The target was a CdiI immunity protein domain-containing protein from Streptomyces.

Target sequence: MTAMAVSPATRQLCDAMFPDDEAASVLALLDLYTGAECERVHQAVIRLSGGRLGRLRIWLDEAKRNPETVLWFGESPSDVSQDTHTFGVEFINGFLDRHLDTPAEPTGE

Starting nanobody, numbered sequentially along the chain: QVQLQESGGGLVAAGGSLRLSCAASGNIFKILIMGWYRQAPGKERELVASIFSERYTDYADSVKGRFTISRDNAKNTVYLAMASLKPEDTAVYYCAALALLSTSSSSSRLGLRDYWGQGTQVTVSS

Here is the predicted structure of the unmutated complex.
Amino acid sequence: MTAMAVSPATRQLCDAMFPDDEAASVLALLDLYTGAECERVHQAVIRLSGGRLGRLRIWLDEAKRNPETVLWFGESPSDVSQDTHTFGVEFINGFLDRHLDTPAEPTGE
Amino acid sequence: QVQLQESGGGLVAAGGSLRLSCAASGNIFKILIMGWYRQAPGKERELVASIFSERYTDYADSVKGRFTISRDNAKNTVYLAMASLKPEDTAVYYCAALALLSTSSSSSRLGLRDYWGQGTQVTVSS
């Protein structure tokens, strides 16, 4: 059951970040996290995903174990991207993209 | 405060192996990423390998298939197993970590900081 209880603000963010034909998948993934600060975590992982479902799944998995970390990154991205941080959101997402792209081969086969 | 201590560097013949260790100590709440960088003479520092969330690893193209990063969560220690070493792997290797610190106030504020070790020399003779 569902993330159909997502607030209008969360739904608006999903619509802005993901194509219309992915809306059901996004809502199903958000339902994987029902823990503390649920709406804040949902909004944070949507922001962190940058509109990629694969990233969204991994950030939600991280939120189950470390919701505080996800909130830190998703609610304060400028602090993480400061020059004093070697490992910021862009580094992590680049790493995740490479991980996600390795098995996906658009061969038509 | 967090301290990172590297060990395991040294002189090795080409084709040989080394295992680097980096132990983290201090008032650590959580370590999110650990990784290894290296800097060869006259070159910029480069990322060699990293491990995120204890399960996702990444490697520089120049070391894929030869180096393996791993982590022992109980010891807050990251390892770099280096095999098939080449003279171009000669560099000072630095451990780096992104960590959340414990706070004495137990507040909802957690500090996220980068930490670096002092470096360990790896020299691969031809």

All structures and outcomes here came from a prediction model rather than measurement, and real binding may differ.

## Design 1: positions 52 and 100

Valine in place of Phe52 and phenylalanine in place of Leu100 were computed against the starting nanobody, and the outcome was negative for binding. In CDR2, Phe52 had packed against the target's Trp59, Glu62, Ile92, Phe95 and Leu96, while Leu100 in CDR3 only grazed target Thr69. The variant could not be placed reliably. Valine was probably too short for that largely hydrophobic patch, though either mutation could have contributed.

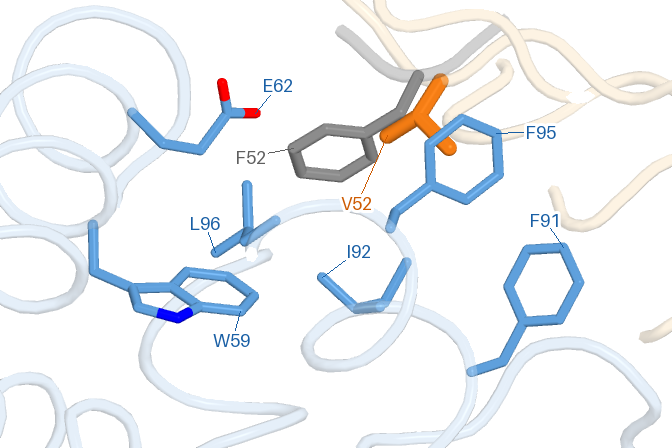
Valine in place of Phe52, with the old side chain gray, the new one orange, and target residues including Trp59, Ile92 and Phe95 blue. These views use one predicted model apiece and draw its polar contacts as dashes; the discussion ignores those that don't recur across predictions.

## Design 2: positions 29 and 112

Isoleucine in place of Phe29 and methionine in place of Leu112 were evaluated together, and the predicted effect was neutral. Position 29 in CDR1 gave up a faint touch on target Glu68. In CDR3, the flexible methionine kept leucine's packing on target Trp72 and Phe73 and also reached Thr69, while binder Phe52 lost contact with target Trp59. These small changes may have cancelled out.

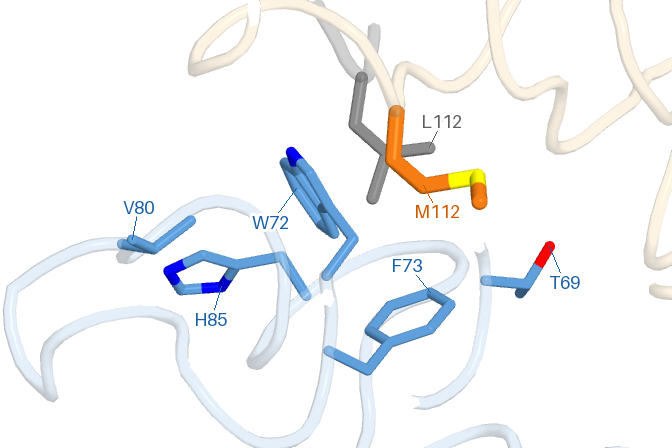
Methionine in place of Leu112, with target Thr69, Trp72 and Phe73.

## Design 3: positions 33 and 58

With leucine in place of Ile33 and serine in place of Asp58, the binder was expected to stick about as tightly as before. Position 33 in CDR1 kept target Phe91 and traded Phe87 and Ile92 for Phe95. In CDR2, serine stayed against Phe95 but lost aspartate's salt bridge to target Arg98. Binder Leu98 and Leu100 gained packing on target Ile92 and Thr69, respectively. The salt bridge appeared dispensable, or was compensated for.

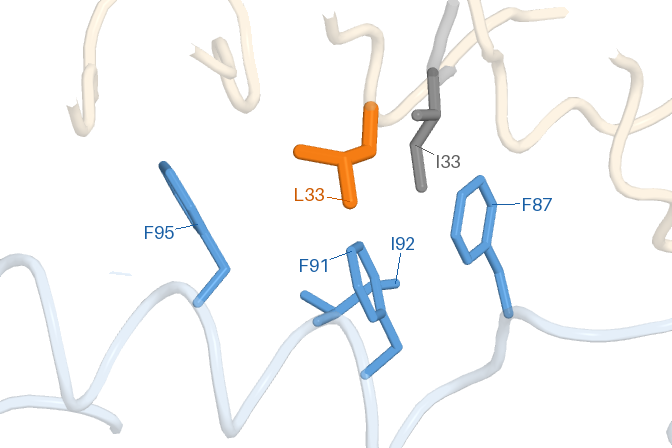
Leucine in place of Ile33, with target Phe87, Phe91, Ile92 and Phe95.

## Design 4: positions 52 and 110

Valine in place of Phe52 and isoleucine in place of Leu110 left a weaker predicted binder, with no dependable pose. Leu110 in CDR3 had only brushed target Trp72. Since this design and design 1 shared the valine, losing the well-packed Phe52 ring was the likelier cause.

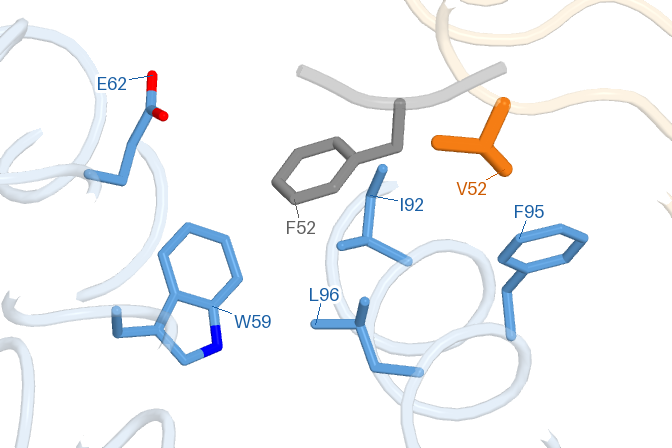
Valine in place of Phe52, with target Trp59, Glu62, Ile92, Phe95 and Leu96.

## Design 5: positions 55 and 110

Lysine in place of Arg55 and valine in place of Leu110 had essentially no effect on modelled binding. Lysine preserved the CDR2 salt bridge to target Asp61 and no longer sat close to the like-charged target Arg65. Valine lost the light contact with target Trp72. Either positive side chain seemed able to serve at position 55.

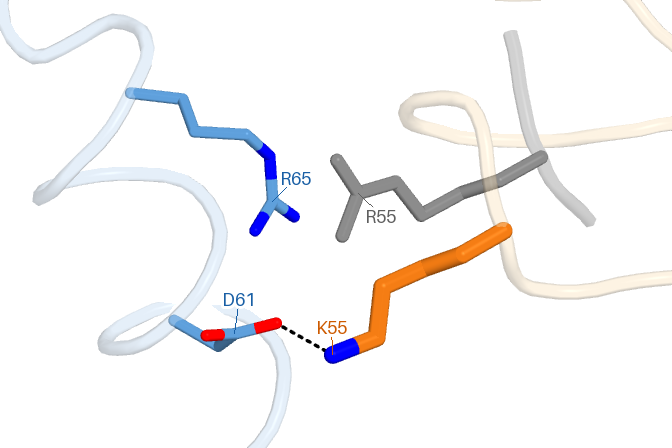
Lysine in place of Arg55, with target Asp61 and Arg65.

## Design 6: positions 50 and 56

Tyrosine in place of Ser50 and asparagine in place of Tyr56, both in CDR2, were computed to be negative for binding. Tyr56 had lain against target Ile58, Phe95 and His99, and Ser50 had just reached Phe91. No trustworthy pose emerged. Lost aromatic packing at 56 or crowding at 50 could each have been responsible.

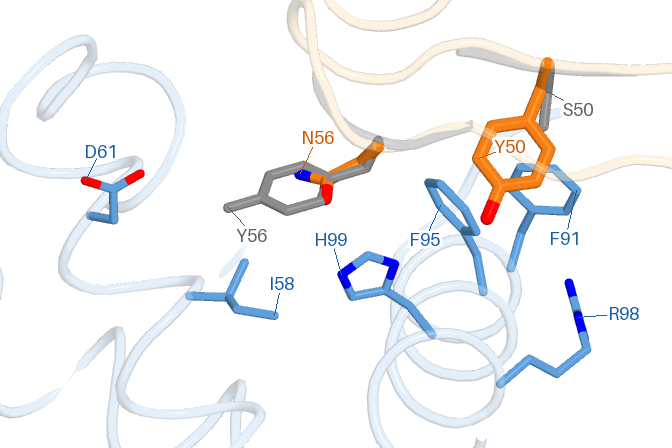
Asparagine in place of Tyr56 and tyrosine in place of Ser50, overlaid on the earlier pose, with target Ile58, Phe91, Phe95 and His99.

## Design 7: position 113

Glutamine in place of Arg113 was evaluated alone, and the predicted call was neutral. This CDR3 arginine had made only marginal contact with target His85, so there seemed little to lose. The variant's pose was uncertain, however, which made that reading tentative.

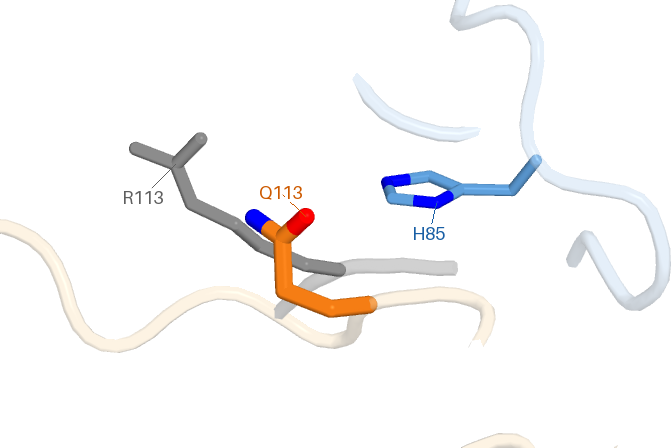
Glutamine in place of Arg113, with target His85.

## Design 8: positions 58 and 103

Phenylalanine in place of Asp58 and valine in place of Thr103 were predicted to make the binder stick far more tightly. Phenylalanine kept contact with target Phe95 and packed against Arg98 instead of forming a salt bridge. Position 103 in CDR3 made no lasting contact before or after.

The pose also shifted. Binder Leu32 gained target Ile92, Ile33 gained Phe95, and binder Leu98 gained Phe91. Ile33 and framework Tyr37 left target Phe87, and framework Leu47 left Phe91. The new seating may have mattered as much as any one side chain, and neither mutation could be credited alone. Both were carried forward in the new running best.

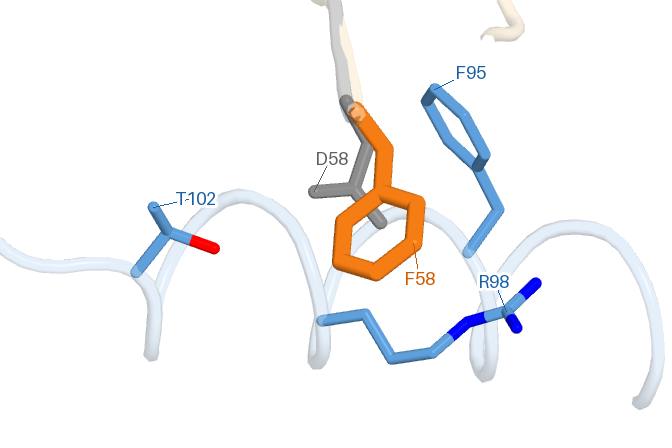
Phenylalanine in place of Asp58, with the old binder overlaid on the new pose, beside target Phe95, Arg98 and Thr102.

## Design 9: positions 51 and 53

Tyrosine in place of Ile51 and glutamate in place of Ser53 left a much weaker predicted binder that found no reliable pose. In CDR2, Ser53 had hydrogen-bonded to target Glu62 and Arg65, whereas Ile51 scarcely met Phe95. Glutamate plausibly brought too much bulk and a like charge next to Glu62, although the tyrosine might also have distorted the loop.

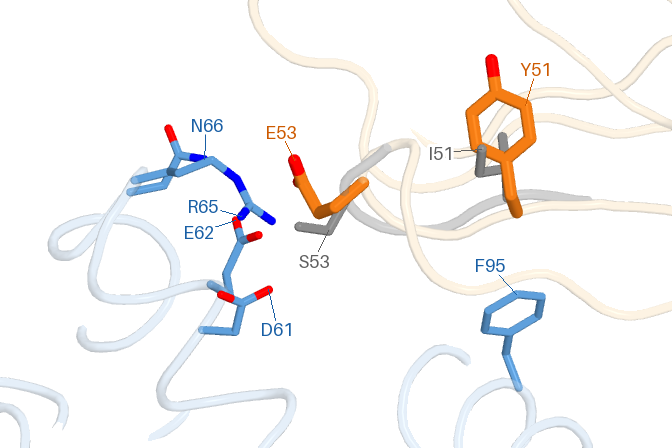
Glutamate in place of Ser53 and tyrosine in place of Ile51, with target Glu62, Arg65 and Phe95.

## Design 10: position 58

Asparagine in place of Phe58 was favorable for modelled binding. It retained the packing on target Phe95 and Arg98, added His99, and hydrogen-bonded to the backbone of Phe95 and His99. Those bonds, which a phenyl ring cannot make, probably outweighed binder Leu112 losing target Phe73. Asn58 joined Val103 in the running best.

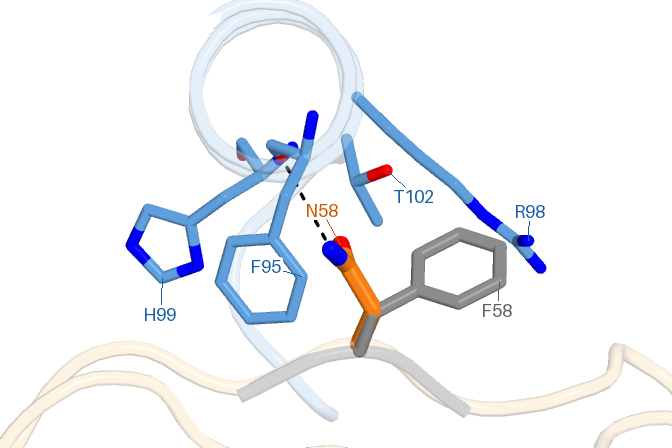
Asparagine in place of Phe58, with target Phe95, Arg98 and His99.

## Design 11: positions 52 and 110

Glutamine in place of Phe52 and isoleucine in place of Leu110 were computed against the running best, and the outcome was strongly negative for binding. Phe52 had been nestled among target Ile58, Glu62, Ile92, Phe95 and Leu96, and Leu110 by now packed on Trp72. The model could not settle on a pose. A polar amide likely suited the greasy site at 52 poorly, though the change at 110 may have added to the loss.

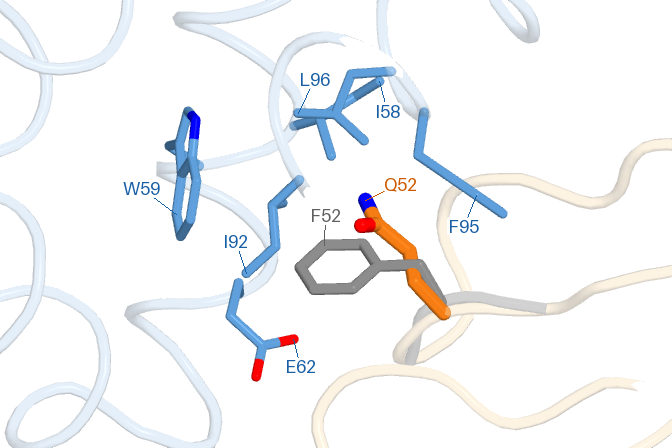
Glutamine in place of Phe52, overlaid on the earlier pose, with target Ile58, Ile92, Phe95 and Leu96.

## Design 12: positions 54 and 111

Glycine in place of Glu54 and valine in place of Gly111 were evaluated together, and the prediction was favorable. Neither position, in CDR2 and CDR3 respectively, touched the target consistently before or after; Glu54's starting salt bridge to target Arg65 had already gone. Elsewhere, binder Leu32 gained packing on target Thr69, and Leu112 on Trp72 and Phe73. Any benefit was presumably indirect, perhaps through loop shape. Both mutations entered the running best.

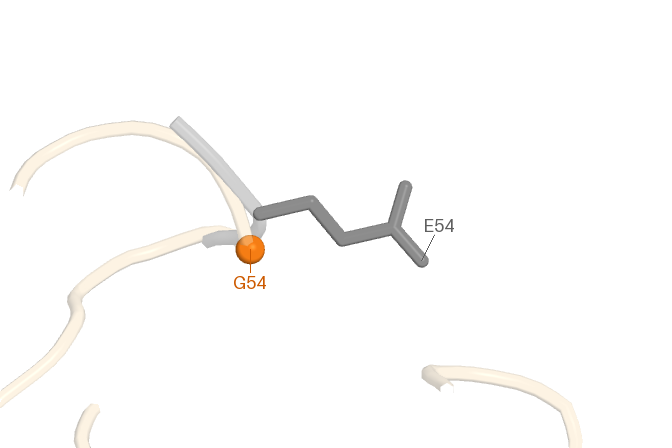
Glycine in place of Glu54, with no target residue near enough to be drawn.

## Design 13: positions 33 and 53

With glutamate in place of Ile33 and phenylalanine in place of Ser53, the binder was expected to stick far less tightly. Ile33 had rested on target Phe91, Ile92 and Phe95, an unwelcoming surface for a charge. Phenylalanine could not reproduce serine's hydrogen bonds to target Glu62 and Arg65. No credible pose remained, and either mismatch might have sufficed.

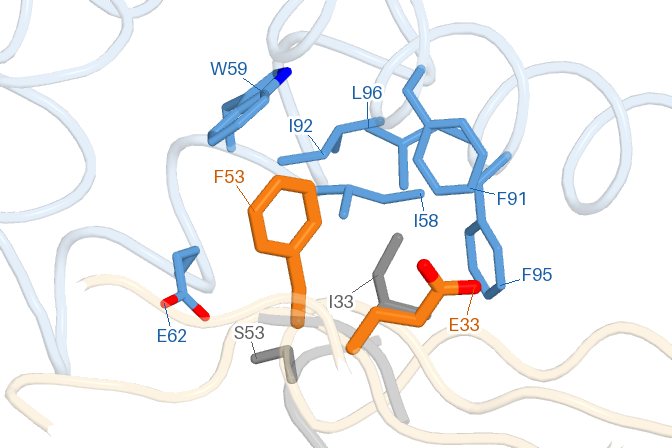
Phenylalanine in place of Ser53 and glutamate in place of Ile33, overlaid on the earlier pose, with target Glu62, Phe91, Ile92 and Phe95.

## Design 14: positions 32 and 33

Methionine in place of Leu32 and leucine in place of Ile33 left an about equally good predicted binder. Both CDR1 positions kept their target partners: Thr69, Phe73 and Ile92 for position 32, and Phe91, Ile92 and Phe95 for position 33. Binder Phe52 also regained target Trp59. This surface seemed to need hydrophobic bulk more than an exact shape.

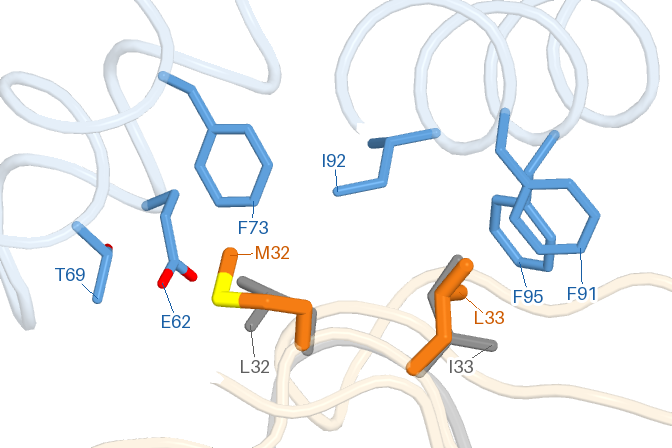
Methionine in place of Leu32 and leucine in place of Ile33, with target Thr69, Phe73, Phe91, Ile92 and Phe95.

## Design 15: positions 58 and 59

Arginine in place of Asn58 and isoleucine in place of Tyr59 were strongly unfavorable for computed binding. Arginine lost asparagine's hydrogen bonds to the backbone of target Phe95 and His99, bonding instead to that of Asp97 and Arg98 and packing along target Arg98 to Asp101. Its CDR2 neighbor at 59 lost a backbone hydrogen bond to Arg98 and only skimmed Asp101. The long arginine may have pulled this strand out of register, but the mutations were not separated.

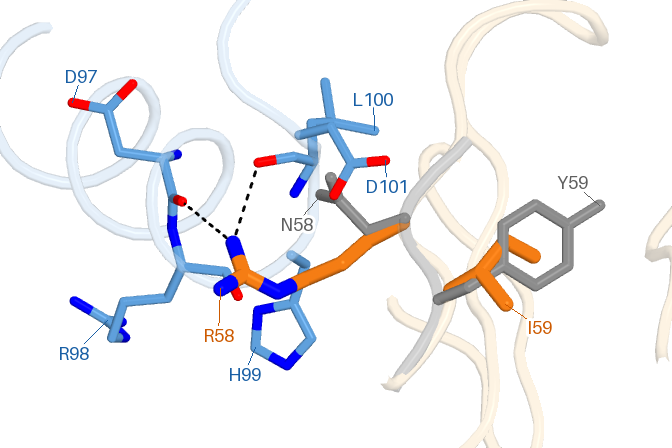
Arginine in place of Asn58 and isoleucine in place of Tyr59, with the old binder overlaid on the new pose, beside target Asp97 to Asp101.

## Design 16: position 52

Isoleucine in place of Phe52 was computed to be strongly negative for binding. The ring's fit against target Ile58, Glu62, Ile92, Phe95 and Leu96 gave way to an undetermined pose. As a lone mutation, it suggested that hydrophobicity was not enough here and that the ring's size and flat shape mattered, consistent with the valine and glutamine variants.

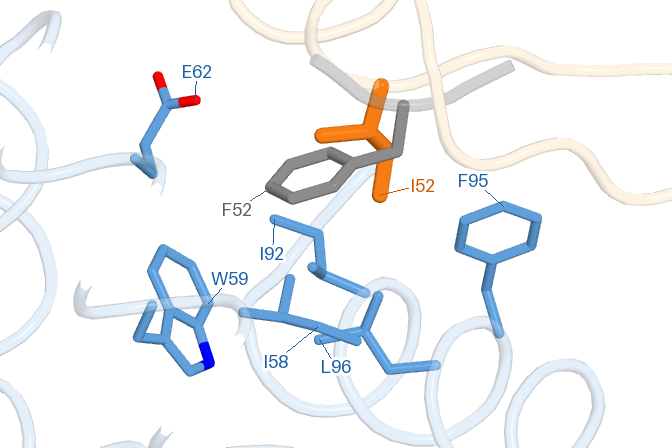
Isoleucine in place of Phe52, with target Ile58, Glu62, Ile92, Phe95 and Leu96.

## The final design and what the target favored

The best overall was design 12, with glycine in place of Glu54, asparagine in place of Asp58, valine in place of Thr103 and valine in place of Gly111. It was predicted to bind far better than the starting nanobody, through a confidently modelled interface.

Final sequence: QVQLQESGGGLVAAGGSLRLSCAASGNIFKILIMGWYRQAPGKERELVASIFSGRYTNYADSVKGRFTISRDNAKNTVYLAMASLKPEDTAVYYCAALALLSVSSSSSRLVLRDYWGQGTQVTVSS

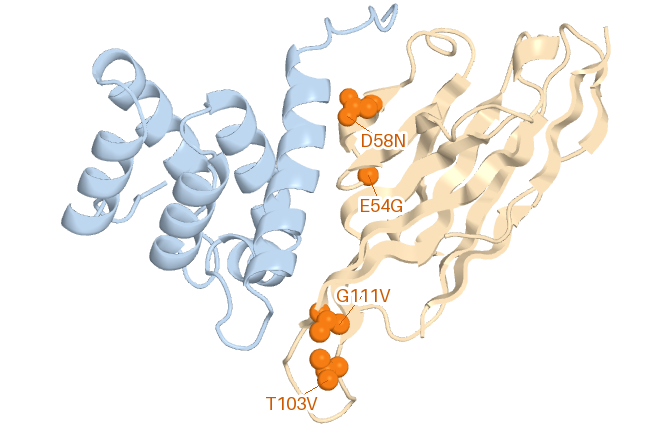
The final complex, with the target pale blue, the binder pale orange and side chains that differ from the start as orange spheres.

The predictions favored a hydrophobic center on the target helix bearing Phe91, Ile92, Phe95 and Leu96. Binder Phe52 appeared to need its aromatic ring, while positions 32 and 33 accepted similar aliphatic side chains. From CDR3, Leu98 added to this center, and Leu100, Leu110 and Leu112 covered the patch around target Trp72.

Around the rim, the predictions favored well-matched polar groups: a small hydrogen-bonding serine at 53 for target Glu62 and Arg65, a positive residue at 55 for Asp61, and asparagine at 58 for the backbone of Phe95 and His99. Binder Tyr56 packed on target Ile58 and His99, and the backbone at 57 and 59 bonded to His99 and Arg98. Binder Lys30 hydrogen-bonded to target Asn66, and Arg109 formed a salt bridge with Asp79.

The clearest thing to avoid was a smaller or polar residue at 52. On the less certain evidence of paired mutations, the predictions also disfavored a charge at 33, large residues at 50, 51 or 53, loss of the ring at 56, and arginine at 58 with isoleucine at 59.